A binder to this site on urocanate hydratase from Enterobacteriaceae must cover small and aliphatic side chains while accommodating the exposed backbone and arginines beside them. Burying nonpolar surface is favourable, but each polar group stripped of water needs a new partner.

Target sequence: MSGRWVLTAGLGGMGGAQPLAATLAGACSLNIECQQSRIDFRLRTRYVDEQATSLDDALARIEKYTREGKAVSVALCANAADVVPELVKRGVRPDLVTDQTSAHDPLHGYLPSGWRWEEYQAKAASDPQGTVQAAKRSMAKHVQAMLAFSEMGVPTFDYGNNIRQMAKEMGVENAFDFPGFVRPISARFSVGGSAHSVG

The starting design, an 89-residue minibinder, meets the site mainly through its second and third helices: DDDEDDNLPLEGLTPEELRRRVKRIFLRHLRRWARNFLEGLPASGRGRRKSEREMRRIIRRFLRIFARRFDRLYDHDRDDFEAEVRALQ

The predicted pose of the binder on its target:
């Protein structure tokens, strides 16, 4: 029996809940998180089932579990701005693409591509404007890859974490071509996958 | 859905008051989130969607598990939960 799987990033508050929701719905998930400590905590609290050792290992696990009809959440310690574009390049086709990174906080919440986590906090203190710009450029790459999945016909949403706005500010003019799926408390968002609000 | 709770400020609260408010806002948002997430998943096979009854059952189970575990998650990731709730407002 063929299963479904979700590609997403971020294992913070709401993002840390997503792998459990996917599993309870009978889907696998691949969860990209750059902080090993967040992965460790989600494994310990049983929100995430496994951690893969590489992108190839993660994809092999997802393929096996979806073929077997199992619902398993898999974490990968990596940068979403590197992994999500790579998956587009490989022609990998998830059943749903989302994002729950802490994109609303570019200074501390989104590790710039090519940076080590240990460097990020030091650079945030010594060069906050340069750090914000590097994070936003990385979010632009991430959003461009999400747009590519959407153009393939993969359901693609952010959940109100502001990543589309960050990418638009960095020159991705069509960043809002995929919807935000989480309704703000003051918005009248219709159920069914269309979004009228900006997250 | 209590929209006034979602809009209340988070400043000036005792730590226990803040925990309770963050928990309440987050769980209400998580219910809406879970519904939208489940509706976004493609149906297996011939595009069949989950029934309303099945979706409600999954959402209730998910929220029960999350609510039971919230205090430990909050204590571990307090700043992260608070920042996410502020971003939801």
């Amino acid at each position: 029996m063929s299963g479904r799987w979700v590609l997403t990033a971020g294992l913070g508050g709401m993002g840390g809940a997503q792998p459990l929701a996917a599993t309870l719905a009978g889907a696998c998930s691949l969860n990209i998180e750059c902080q090993q400590s967040r992965i460790d905590f989600r494994l310990r609290t049983r929100y995430v089932d496994e951690q893969a050792t590489s992108l190839d290992d993660a994809l092999a696990r997802i393929e096996k579990y979806t073929r077997e009809g199992k619902a398993v959440s898999v974490a990968l310690c990596a940068n979403a701005a590197d992994v999500v574009p790579e998956l587009v390049k490989r022609g990998v086709r998830p059943d749903l693409v989302t994002d729950q990174t802490s994109a609303h906080d570019p200074l501390h919440g989104y590790l710039p591509s090519g940076w080590r986590w240990e460097e990020y906090q030091a650079k945030a203190a010594s060069d906050p404007q340069g750090t914000v710009q590097a994070a936003k450029r990385s979010m632009a790459k991430h959003v461009q890859a999400m747009l590519a999945f959407s153009e393939m016909g993969v359901p693609t949403f952010d959940y109100g974490n502001n990543i589309r706005q960050m990418a638009k500010e960095m020159g991705v003019e069509n960043a809002f071509d995929f919807p935000g799926f989480v309704r703000p408390i003051s918005a009248r968002f219709s159920v069914g996958g269309s979004a009228h609000s900006v997250g | 859905d209590d929209d006034e709770d979602d809009n209340l400020p988070l400043e000036g609260l005792t730590p226990e008051e803040l925990r309770r408010r963050v928990k309440r806002i987050f769980l209400r948002h998580l219910r809406r989130w879970a519904r939208n997430f489940l509706e976004g998943l493609p149906a297996s096979g011939r595009g069949r969607r989950k029934s309303e009854r099945e979706m409600r059952r999954i959402i209730r189970r998910f929220l029960r598990i999350f609510a039971r575990r919230f205090d430990r998650l909050y204590d571990h990731d307090r700043d992260d939960f608070e920042a996410e709730v502020r971003a939801l407002q």

Nothing here is measured: structures and outcomes alike are computed predictions. Each variant is compared with the baseline, the best design up to that point, and all mutations are in the binder.

## Variant 1

Phe37Gln/Leu41Gly/Leu73Phe alters both helices. Phe37 occupies a target patch including Val6, Ala21, Ala22 and Leu96; Leu41 also touches target Leu96, and Leu73 meets target Phe41, Thr45 and Tyr47. Predicted affinity falls, and the baseline stands. The binder shifts, with Gln37 and Gly41 leaving the patch while Phe73 retains the aromatic neighbours. Lost nonpolar burial is a likely cause, although no mutation is isolated.

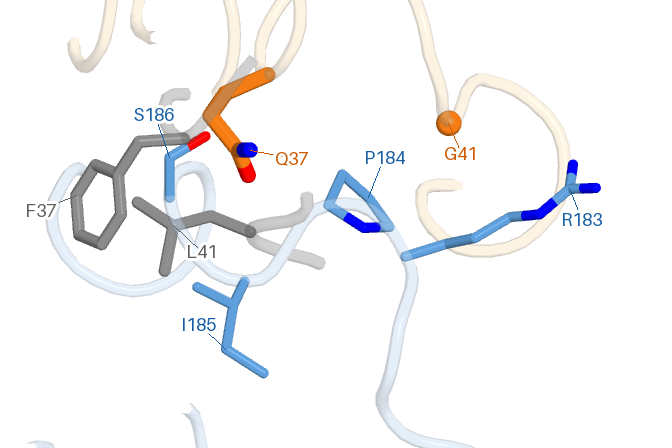
Phe37Gln/Leu41Gly near target Arg183 to Ser186, with the old binder overlaid on the new pose, old side chains gray, new ones orange and target residues blue. In every panel, a dashed line is a polar contact in that particular model; a bond that most other predictions lack is treated as absent in the text.

## Variant 2

Asn36Val/His76Pro replaces residues touching target Phe181 and Phe41, respectively. The pair is predicted to impair binding and is dropped. In a shifted pose, Val36 keeps its partner but Pro76 has no stable one. Proline, lacking an amide hydrogen, may distort the third helix.

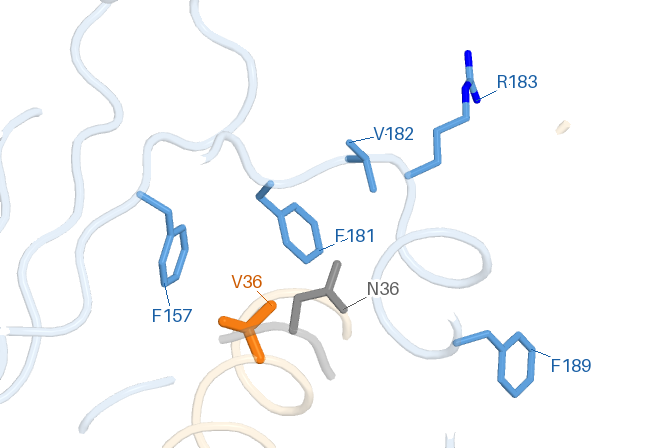
Asn36Val beside target Phe157, Phe181 and Phe189.

## Variant 3

In Phe62Met/Arg69Val, the original phenylalanine covers target Ala17, Leu20, Ala21 and Leu24, while the arginine hydrogen-bonds to the target's Thr45 backbone and rests against Tyr47. Predicted affinity is far lower, and neither mutation is kept. The binder cannot be placed reliably, so no new contacts are available to apportion the loss.

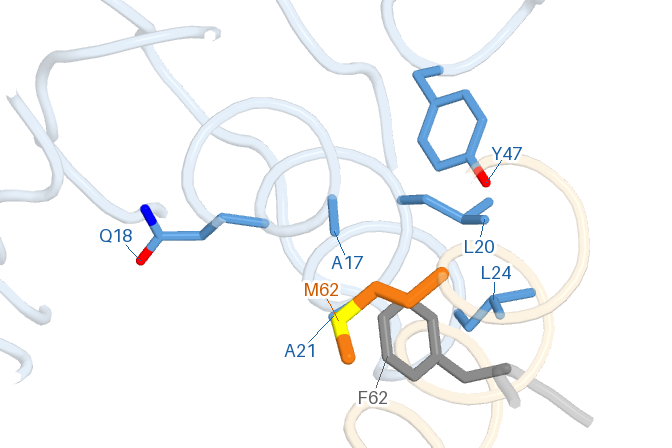
Phe62Met, overlaid on the earlier pose, among target Ala17, Leu20, Ala21 and Leu24.

## Variant 4

Phe26Ser removes a ring lying against target Gly13 and Met14. Predicted affinity rises, making this the baseline. Ser26 still touches Met14, while binder Asp77 gains a hydrogen bond to the Gly13 backbone and binder Phe81 reaches Met14. Although some contacts elsewhere lapse, the smaller residue may let the third helix settle against this target loop.

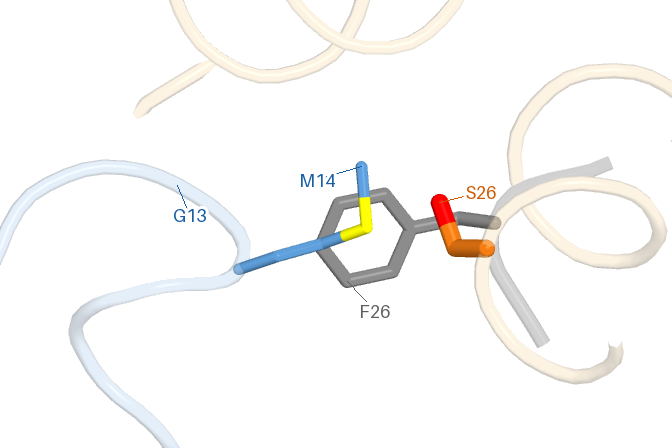
Phe26Ser beside target Gly13 and Met14.

## Variant 5

Pro9Val changes a loop residue with no persistent target contact. Predicted affinity is essentially unchanged, and the baseline stays. Valine also finds no lasting partner, as expected outside the interface.

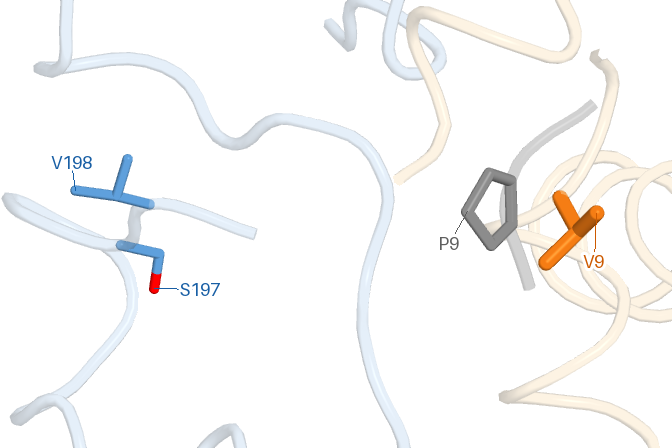
Pro9Val with target Ser197 and Val198.

## Variant 6

Phe62Met, now alone, replaces the ring spanning target Ala17, Leu20, Ala21 and Leu24. The variant is inferior by the score and is set aside. Met62 keeps Ala21 and Leu24 but loses Ala17 and Leu20, suggesting that a flexible, narrow chain covers this helical face less well than a broad ring.

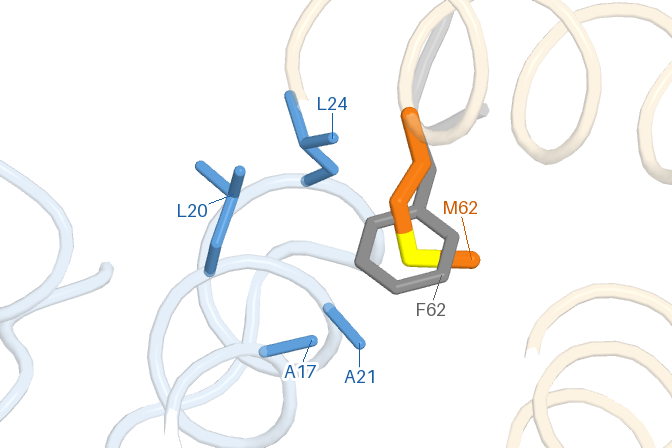
Phe62Met against target Ala17, Leu20, Ala21 and Leu24.

## Variant 7

Arg61Tyr/Phe62Tyr/Arg72Ile changes the same ring, its neighbour on target Leu24, and an arginine grazing target Phe41 and Thr45. Predicted affinity falls sharply, leaving the baseline in place. No dependable arrangement emerges. Burying the Tyr62 hydroxyl on a nonpolar surface could be costly, but the other mutations may contribute.

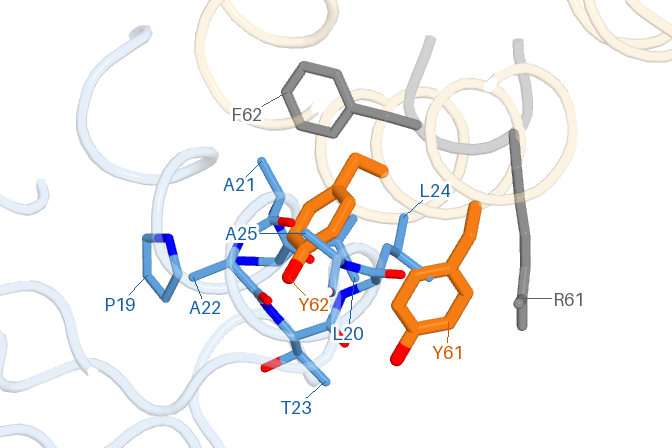
Arg61Tyr/Phe62Tyr, overlaid on the earlier pose, near target Leu20, Ala21 and Leu24.

## Variant 8

Arg69Ala truncates the side chain that bonds to the target's Thr45 backbone and lies against Tyr47. This is predicted to impair binding severely and is not retained. The geometry of the complex becomes uncertain. Since the mutation stands alone, a polar anchor here appears important, and a methyl group cannot supply one.

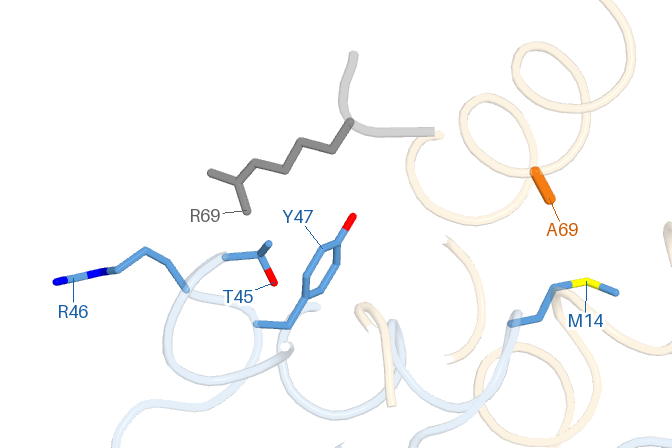
Arg69Ala, overlaid on the earlier pose, near target Thr45, Arg46 and Tyr47.

## Variant 9

Leu8Glu/Asn36His/Phe37Leu changes a loop residue without stable contacts, an asparagine bonded to the target's Phe181 backbone, and the ring in the patch around target Ala22. Predicted affinity is similar, so the baseline holds. His36 touches target Phe157 and Phe181, whereas Leu37 reaches only target Ala21 and Ala22. Leucine may preserve enough burial, or gains and losses may cancel.

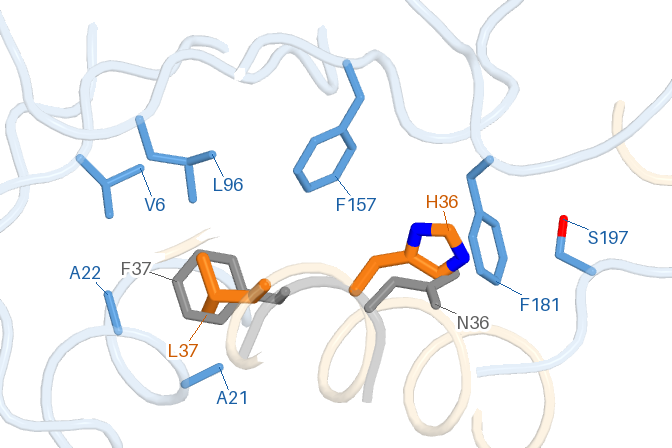
Asn36His/Phe37Leu among target Ala21, Ala22, Leu96, Phe157 and Phe181.

## Variant 10

Arg32Tyr replaces a positive charge close to the like charge of target Arg183. The variant is comparable by the score and is not adopted. Tyr32 lies against target Phe181, Pro184 and Ala187; the contacts do not explain why added packing and relieved repulsion bring no benefit.

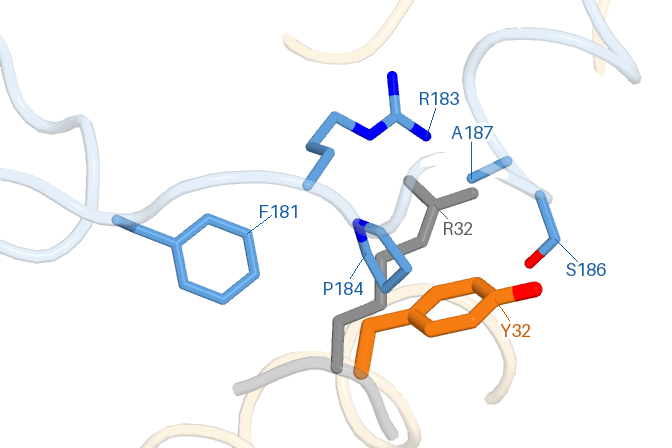
Arg32Tyr beside target Phe181, Arg183, Pro184 and Ala187.

## Variant 11

Ser26Gln/Arg72Pro alters the serine on target Met14 and the arginine at the fringe of target Phe41 and Thr45. Predicted affinity is much lower, and both mutations are discarded. The binder's position is unresolved. Proline may disrupt the third helix, and glutamine may crowd the target loop, but their effects cannot be separated.

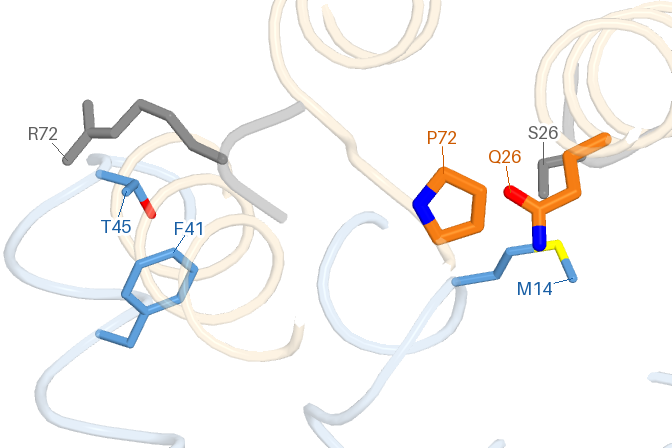
Ser26Gln/Arg72Pro, overlaid on the earlier pose, with target Met14, Phe41 and Thr45.

## Variant 12

Phe62Glu/Glu84Asp/Leu88Arg replaces the ring on the target's nonpolar helix, a glutamate bonded to the backbone of target Met14, and a leucine brushing that methionine. Predicted affinity falls, and the baseline remains. The binder moves: Glu62 keeps only target Leu24, Asp84 forms a salt bridge with target Arg42, and Arg88 bonds to the target's Gly13 backbone. These polar gains probably cannot repay the ring's lost packing and the second helix's lost contacts with Met14.

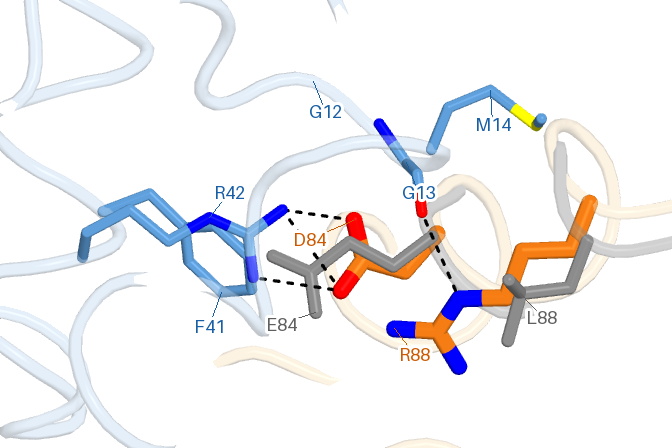
Glu84Asp/Leu88Arg near target Gly13, Met14 and Arg42, with the old binder overlaid on the new pose.

## Variant 13

Phe37Met/Arg69Asp changes the ring contacting target Val6, Gln18, Ala21, Ala22 and Leu96, and the arginine at target Thr45 and Tyr47. The pair is predicted to improve binding and joins the baseline. Met37 retains Ala21, Ala22 and Leu96, while Asp69 hydrogen-bonds to Tyr47. Binder His29 also gains a bond to the target's Tyr159 backbone. Position 69 thus seems to need hydrogen bonding more than positive charge, though neither mutation can be credited alone.

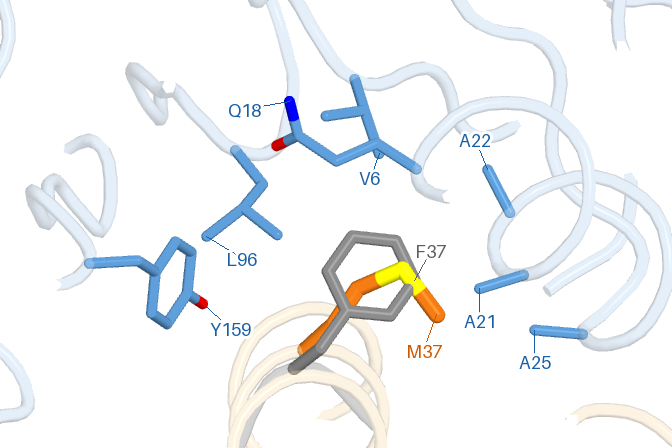
Phe37Met among target Val6, Ala21, Ala22 and Leu96.

## Variant 14

In Leu30Glu/Lys50Phe/Arg72Trp, the original leucine touches target Met14 and Ala17, the lysine target Met1, and the arginine target Thr45. Predicted affinity is higher, and all three are carried forward. Glu30 hydrogen-bonds to target Gln18, Phe50 lies against target Arg4, and Trp72 covers target Phe41 and Thr45. Binder Arg46 also gains bonds to target Gly3 and Arg4. Together these additions plausibly outweigh contacts lost elsewhere, with individual shares unknown.

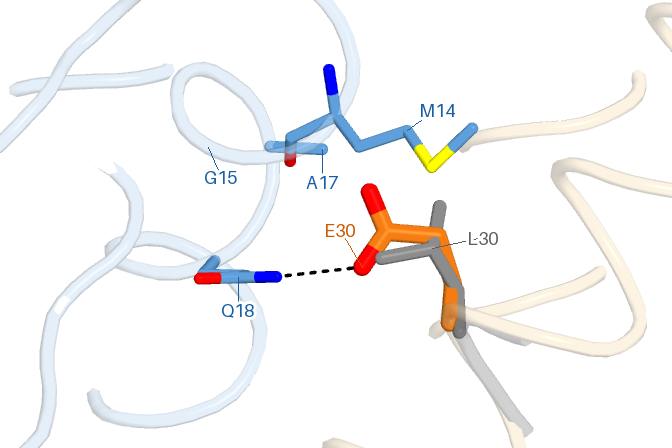
Leu30Glu beside target Met14, Ala17 and Gln18.

## Variant 15

Arg46Tyr replaces a loop residue that bonds to target Gly3 and Arg4 and forms a salt bridge with target Asp95. Predicted affinity hardly moves, and arginine is kept. Tyr46 makes no lasting contact, while binder Leu41 exchanges target Arg4 and Ala27 for Val6 and Leu96. This repacking may compensate, or the polar contacts may be worth little in competition with water.

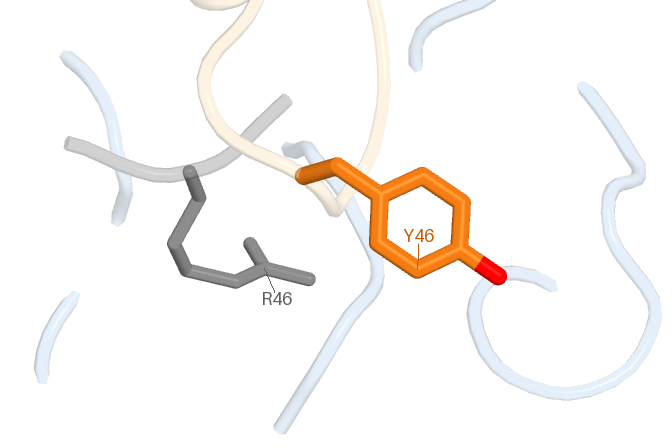
Arg46Tyr, with the old binder overlaid on the new pose and no target residue near enough to draw.

## The resulting design and the site's preferences

The best design is variant 14, which carries Phe26Ser/Leu30Glu/Phe37Met/Lys50Phe/Arg69Asp/Arg72Trp and has far higher predicted affinity than the start.

Final sequence: DDDEDDNLPLEGLTPEELRRRVKRISLRHERRWARNMLEGLPASGRGRRFSEREMRRIIRRFLRIFARDFDWLYDHDRDDFEAEVRALQ

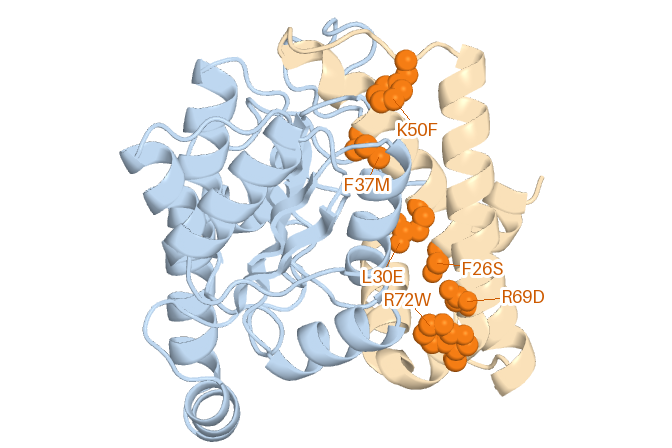
The whole final complex, with the target pale blue, the binder pale orange and side chains differing from the start as orange spheres.

The predictions favour a nonpolar centre, with binder Phe62 across the target helix from Ala17 to Leu24 and a hydrophobic residue, such as methionine, at binder position 37. Around it they favour a small residue at position 26, beside target Met14, and a hydrogen-bonding side chain at position 69, near target Thr45 and Tyr47. Single mutations give the clearest evidence for positions 26, 62 and 69; binder Glu30, Phe50 and Trp72 are supported only as a group. In the final model, binder Asp77 and Asp80 pair with target Arg42 and Arg38, and binder Glu84 bonds to the backbone of target Gly13 and Met14.

The predictions disfavour methionine at binder position 62 and alanine at 69. With less certainty, because the mutations occur in combination, they also disfavour polar groups at 37 or 62, glycine at 41, and proline within the third helix.